# Substitutions in a minibinder directed at an acyl-CoA thioester hydrolase

The target was an acyl-CoA thioester hydrolase from Streptosporangiales, possibly a single domain: MVESTPPDGTPPDGTPPERTPPERHIFPRAVRFGDIDSQGHVNNVRFLDYLEDARFGMLSLDPYVAGDEPFKGLVVTRHEIDYRRPLGFRAQPVRVETWVTEIRAVRFTLQYEIRDDEGLYVTAKSVMAAFDVERAAPRRLTENELTILKRYAAE

The starting design was a 68-residue helical minibinder: SEKIEEKIEEAIEEFFDVLQMMVKFLEEEVKGAKNKEEAKKIIEDRKPAYAEVLFDILKDLIELMEQQ

A model of the two together, with the target as the first chain:
Amino acid sequence: MVESTPPDGTPPDGTPPERTPPERHIFPRAVRFGDIDSQGHVNNVRFLDYLEDARFGMLSLDPYVAGDEPFKGLVVTRHEIDYRRPLGFRAQPVRVETWVTEIRAVRFTLQYEIRDDEGLYVTAKSVMAAFDVERAAPRRLTENELTILKRYAAE
Amino acid sequence: SEKIEEKIEEAIEEFFDVLQMMVKFLEEEVKGAKNKEEAKKIIEDRKPAYAEVLFDILKDLIELMEQQ
Repeated sequence: MVESTPPDGTPPDGTPPERTPPERHIFPRAVRFGDIDSQGHVNNVRFLDYLEDARFGMLSLDPYVAGDEPFKGLVVTRHEIDYRRPLGFRAQPVRVETWVTEIRAVRFTLQYEIRDDEGLYVTAKSVMAAFDVERAAPRRLTENELTILKRYAAE
Repeated sequence: SEKIEEKIEEAIEEFFDVLQMMVKFLEEEVKGAKNKEEAKKIIEDRKPAYAEVLFDILKDLIELMEQQ
């Protein structure tokens, strides 16, 4: 009887346990003609819209469709964006892939990639704060919000 | 135990993280005020909501300390 072995790339015994990579939220985003600048590429400022659309999908729309409560008020306190390669107009959507790198009582951090199978166009980070809009103050993340975030965080 | 001490330390770190965020938010809001009178009103208006969050976190910390 032959035992199955894991695929190549398994580290030898004695190495530290590997971390499970986080599940990524995948948001297909159309590249619109209006996004394109005079040089034939997506205008850099437009990528903030791609990130925002992906956040809405991950934190509001997907929970709503699943019958869960969407995230309450949030504000962005910081973006970091690296423009890796120009993104040209195309018929096929790009993917905005999003995951969580840090969760705190009143804030969390998102990491993003804007990519397709041919290349990585943008990497980004957003620091999000949980916010009570009516009281204009920070608030704690709810247990439901923490559960959603933990789905996309590394173990 | 060592587990409780680690949880207490984590709760203390979260308290200071929240405090830092609150200071940044208030600083930016006060910077946007048109005069000192408006700045003082902003602080007074925000005080109950800020205090609630801080004291909720402190309450959790006290409950952890009682488990020692």

The site combined a largely nonpolar target surface, including Val106, Ala129, Phe131 and Pro138, with a basic rim including Arg107, Arg135 and Arg140. Residues numbered above 68 here belong to the target, and the rest to the binder. All structures and outcomes were predicted, and none was measured experimentally. Each trial modified the best design so far, called the template, and was compared with it.

## The Val106 and Arg135 flanks

Trial 1, E14A/V18A/V53I, ranked lower. The binder's Glu14 and Val18 had rested against the target's Ala105 and Val106, while Val53 had only grazed the site. The variant could not be placed reliably, and the alanines may have left too little side chain to cover this flank.

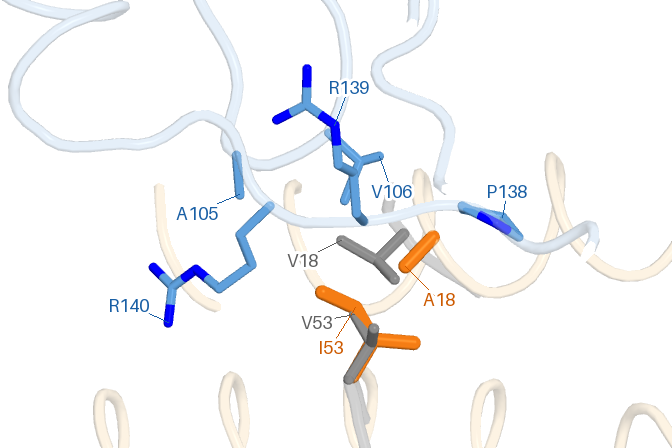
V53I and V18A near Ala105, Val106 and Pro138–Arg140, with old side chains gray, new ones orange and target residues blue. Here and below, any dashes link polar atoms that lie close in one sampled model; the text goes by what most predictions agree on, which may be fewer bonds.

In trial 2, R46A/Y50F/E52M/D60E was computed to be strongly unfavorable. It removed the side chains that hydrogen-bonded to the target's Ala136 backbone (Arg46) and formed a salt bridge with Arg135 (Glu52). Either loss could have mattered, but no dependable pose emerged.

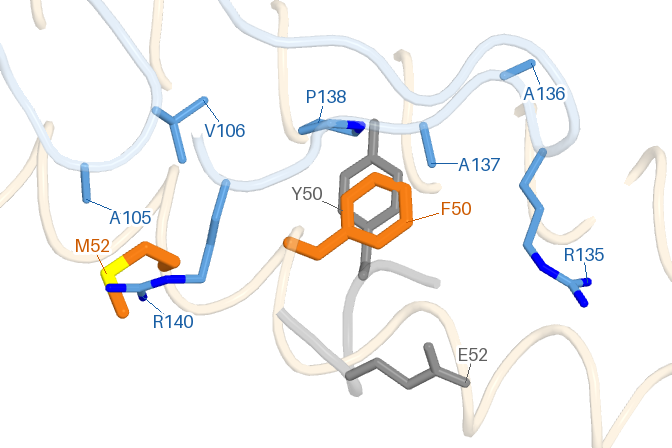
Y50F and E52M with target Arg135–Pro138 and Arg140.

E14M/D17E/V53M, trial 3, underperformed markedly in silico. It removed an acid beside Ala105, lengthened the acid paired with Arg107 and enlarged a marginal contact residue. With the binding mode uncertain, the cause remained unresolved.

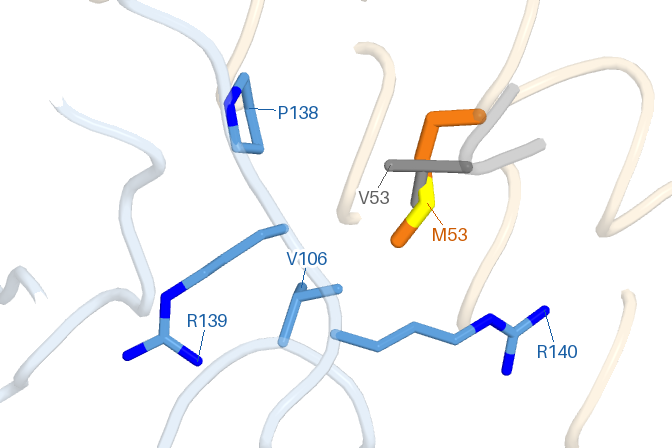
V53M beside target Val106 and Pro138–Arg140.

## The surface around Phe131 and Pro138

Trial 4 introduced F25Q/I57K and ranked far lower. The binder's Phe25 had covered Thr77, Ala129, Phe131 and Pro138, a patch probably ill suited to polar glutamine. Lysine at 57 also put positive charge near Arg140, though no reliable complex was available to test either explanation.

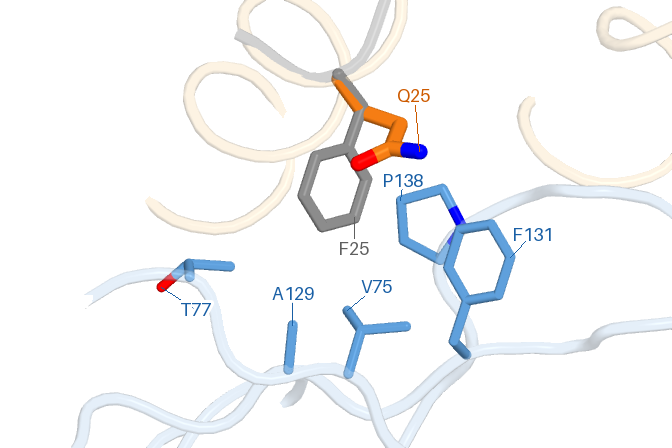
F25Q near target Thr77, Ala129, Phe131 and Pro138, with the variant laid onto the earlier pose.

V18M/M22Y/A49K was strongly unfavorable in the calculations of trial 5 and gave no trustworthy pose. Larger side chains replaced those meeting Val106, Pro138 and Arg135, respectively. Crowding was possible, as was repulsion between Lys49 and Arg135.

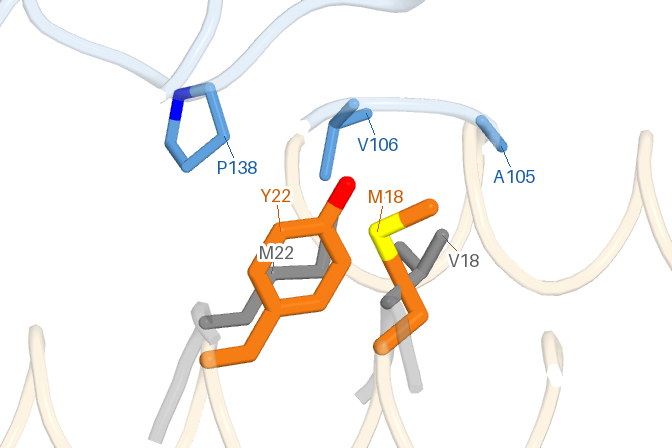
V18M and M22Y with target Ala105, Val106 and Pro138.

F25Y/P48S, trial 6, was expected to reduce affinity. Tyr25 kept the contact with Phe131 and reached Val75, but left Thr77, Ala129 and Pro138, suggesting that the hydroxyl displaced the ring. Ser48, like the proline, only brushed Arg135.

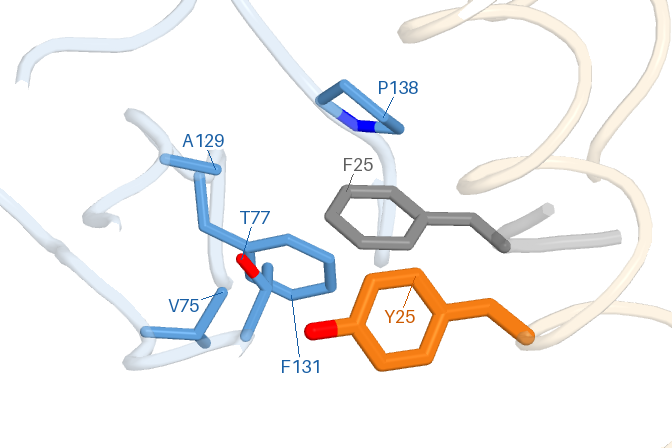
F25Y among target Val75, Thr77, Ala129, Phe131 and Pro138.

## Helix 1 along the Arg104–Arg107 segment

Trial 7, D17E/M21S/D56E/D60E, ranked far lower. The acids kept their charge, whereas serine removed most of the side chain with which Met21 had covered Val106 and Arg107. Lost nonpolar contact was plausible, although the pose was too uncertain to confirm it.

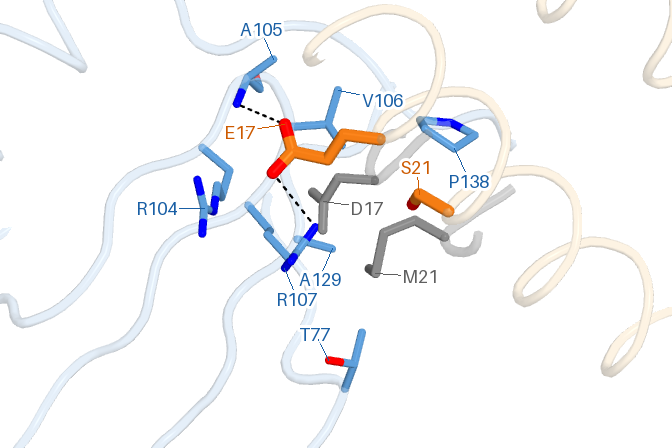
D17E and M21S near target Arg104–Arg107 and Pro138.

In trial 8, E14I/V18M/P48R/V53L underperformed by a wide margin in silico and could not be positioned reliably. It removed the acid beside Ala105, enlarged the residues near Val106 and introduced an arginine near the target's Arg135. These effects could not be separated.

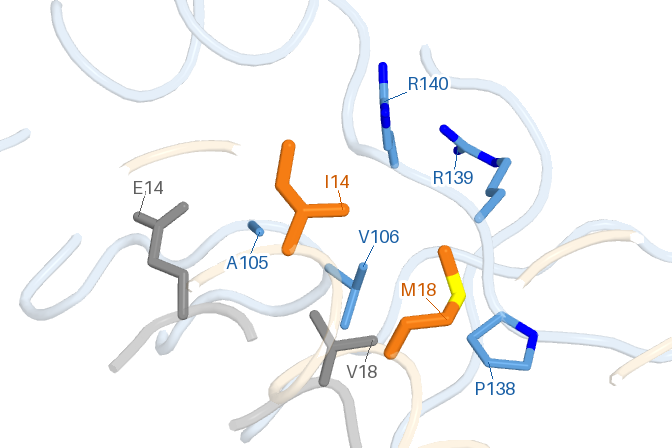
V18M and E14I with target Ala105, Val106 and Pro138–Arg140.

E14D/M21E/E52D/D60E was computed to be unfavorable in trial 9. Asp14 and Glu60 paired with Arg140, and Glu21 took over Arg107 from Asp17. However, the shorter Asp52 lost its bridge to Arg135, which Asp56 picked up. Placing Glu21's charge against nonpolar Val106 and Pro138 may have cost more than the new pairings returned.

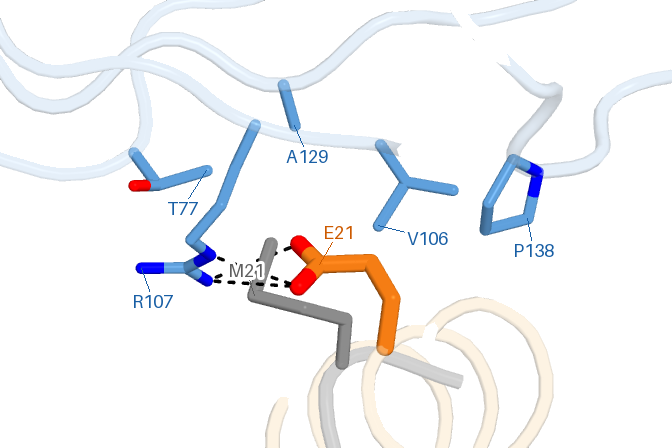
M21E among target Val106, Arg107 and Pro138.

Trial 10, V18L/M21A/K24E/L61I, ranked lower, with no well-defined pose. Lys24 and Leu61 had made no persistent target contact, while Val18 and Met21 had both met Val106. Like serine earlier, alanine at 21 may have left that surface uncovered.

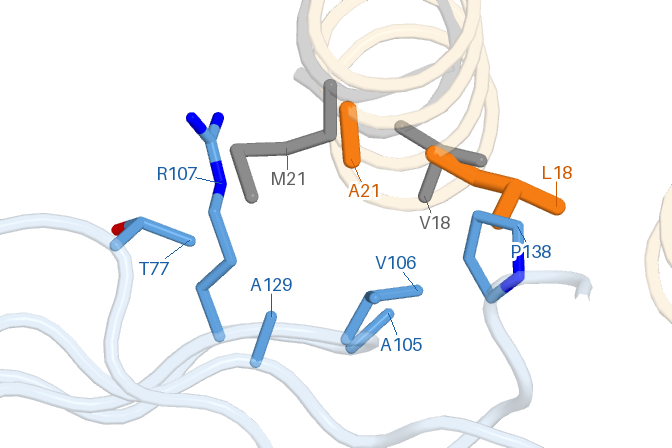
M21A and V18L near target Ala105–Arg107 and Pro138.

Trial 11, E14D/D17E/M21L/A49G, outperformed the template in silico and replaced it. Asp14 added a salt bridge to Arg104, which the binder's Glu10 and Glu13 also engaged, and Glu17 preserved the pairing with Arg107. Leu21 met Pro138 instead of Val106 and Arg107, while Gly49 only skimmed the target. Better placement of acids along the basic rim may have contributed, but no substitution was isolated.

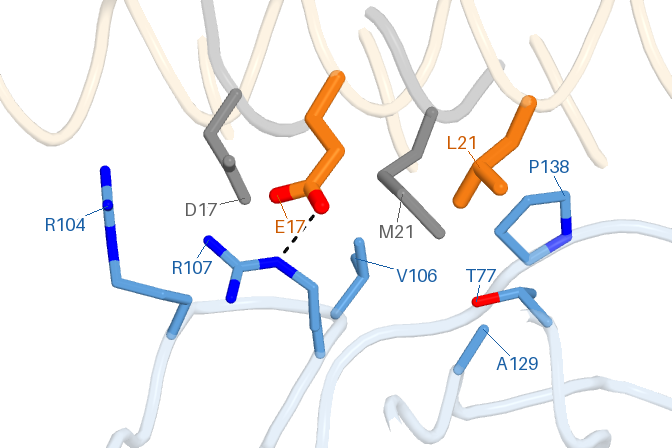
M21L and D17E with target Arg104, Val106, Arg107 and Pro138.

E17L/E52R, trial 12, was expected to reduce affinity sharply. Leu17 still touched Arg107 but could not pair with its charge, a role that passed to Asp14. Arg52 bridged to Asp132, yet faced Arg135 with a like charge. Val18 also lost Val106 and Phe25 lost Pro138, so the disruption apparently reached the nonpolar center.

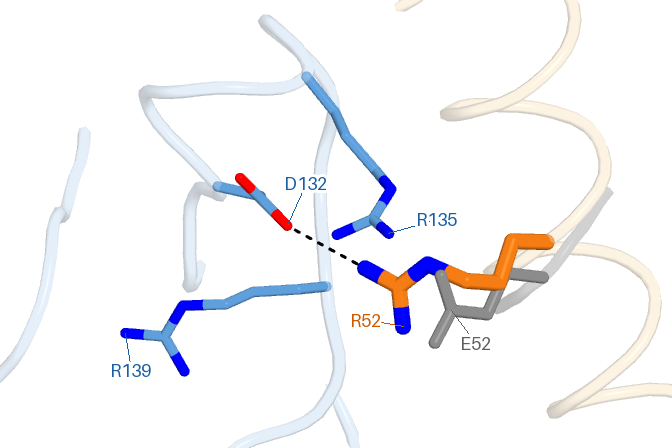
E52R beside target Asp132, Arg135 and Arg139.

The reversion D14E/E17D in trial 13 ranked far lower. Asp17 still bridged to Arg107, but Glu14 lacked the aspartate's bridge to Arg104, and Glu10 lost that arginine too. Since the charges were unchanged, side-chain length at one or both positions appeared to matter in this template.

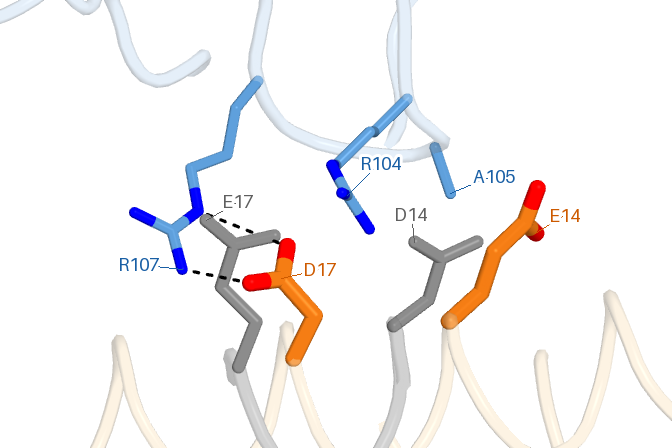
E17D and D14E with target Arg104, Ala105 and Arg107.

## The Pro138–Arg140 segment

Trial 14, V18I/E52R, underperformed in silico. Ile18 extended the valine's contact with Val106 to Pro138 and Arg139, but Glu10 again lost Arg104. Arg52 once more turned an attraction to Arg135 into a likely repulsion, which may have outweighed the added packing.

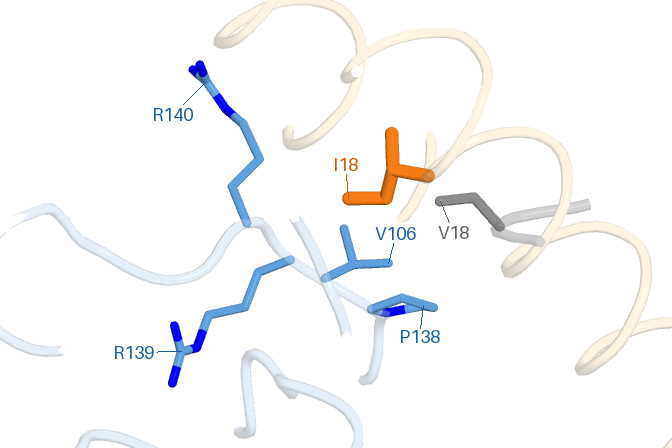
V18I against target Val106 and Pro138–Arg140.

V18L/K24E/I57E was computed to be favorable in trial 15 and became the template. Leu18 spanned Val106, Pro138 and Arg139, while positions 24 and 57, previously marginal, formed salt bridges with Arg107 and Arg140. The binder shifted: Glu17 hydrogen-bonded to the Ala105 backbone, Leu21 reached Val106, and Glu10 and Glu13 released Arg104. V18L and K24E had also appeared in trial 10, so any benefit from them seemed to depend on the surrounding residues.

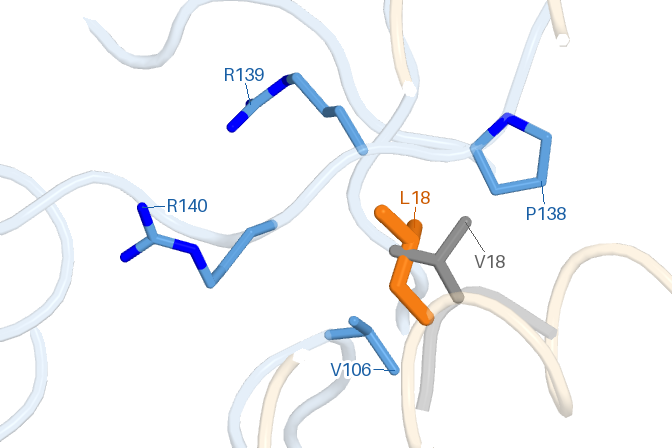
V18L near target Val106 and Pro138–Arg140, with the old binder laid onto the new pose.

In trial 16, L18F/M22L/E52M ranked far lower and yielded no credible pose. Phenylalanine may have been too bulky for the space Leu18 occupied, and branched Leu22 may have fitted Pro138 less well than methionine. Met52 could not maintain the salt bridge to Arg135.

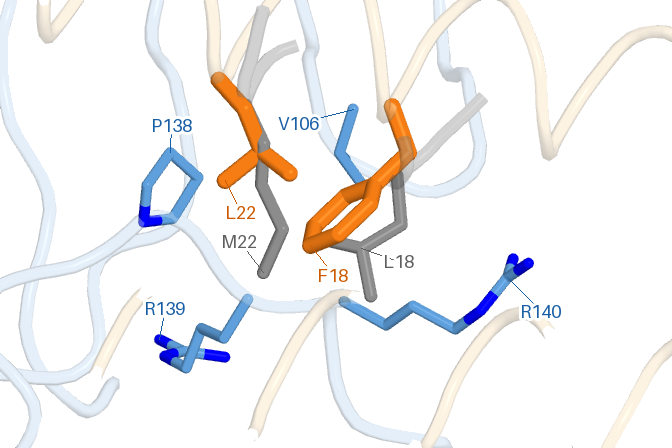
L18F and M22L with target Val106 and Pro138–Arg140.

Trial 17, A11R/F55M, was expected to enhance affinity and was retained. Neither original residue had made lasting target contact, nor did Met55. Arg11 lay against Arg140 despite their like charges, so the contacts did not readily explain the gain.

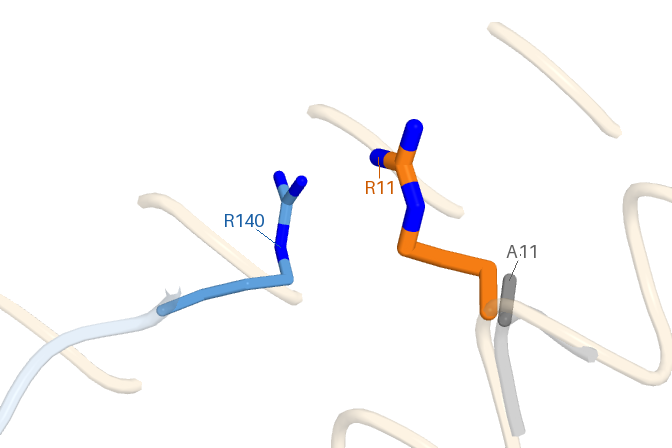
A11R beside target Arg140.

## The interface as a whole

The design from trial 17 was the best overall, ranking far above the start with a confidently predicted interface. It carried A11R/E14D/D17E/V18L/M21L/K24E/A49G/F55M/I57E: SEKIEEKIEERIEDFFELLQLMVEFLEEEVKGAKNKEEAKKIIEDRKPGYAEVLMDELKDLIELMEQQ

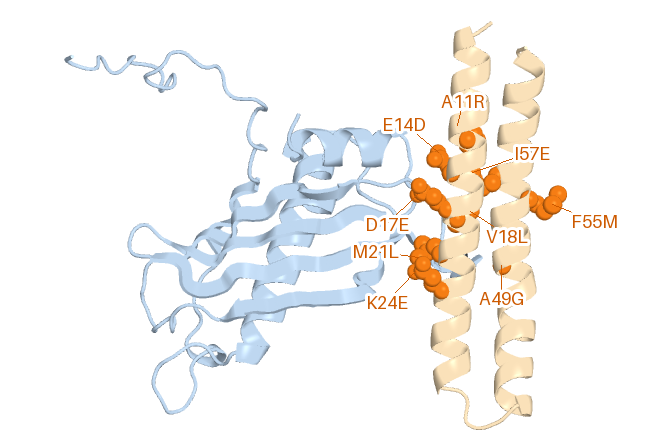
The final complex, with the target pale blue, the binder pale orange and side chains differing from the start as orange spheres.

The predictions favored a nonpolar center bordered by acids, although every trial combined substitutions and single-position preferences remained inferences. The binder's Leu18 and Leu21 covered the target's Val106 and Pro138, Met22 and Tyr50 also met Pro138, and Phe25 spread over Val75, Thr77, Ala129 and Phe131. At the rim, Glu24 paired with Arg107, Glu52 and Asp56 with Arg135, and Glu57 and Asp60 with Arg140. Beside Ala105, Asp14 with Glu17 was preferred to the reverse arrangement.

The predictions argued against small or charged residues at 21, glutamine or tyrosine at 25, and alanine, methionine or phenylalanine at 18. They also favored keeping glutamate at 52 and avoiding positive charge near Arg135, although Arg11 beside Arg140 indicated that like charges need not be excluded everywhere.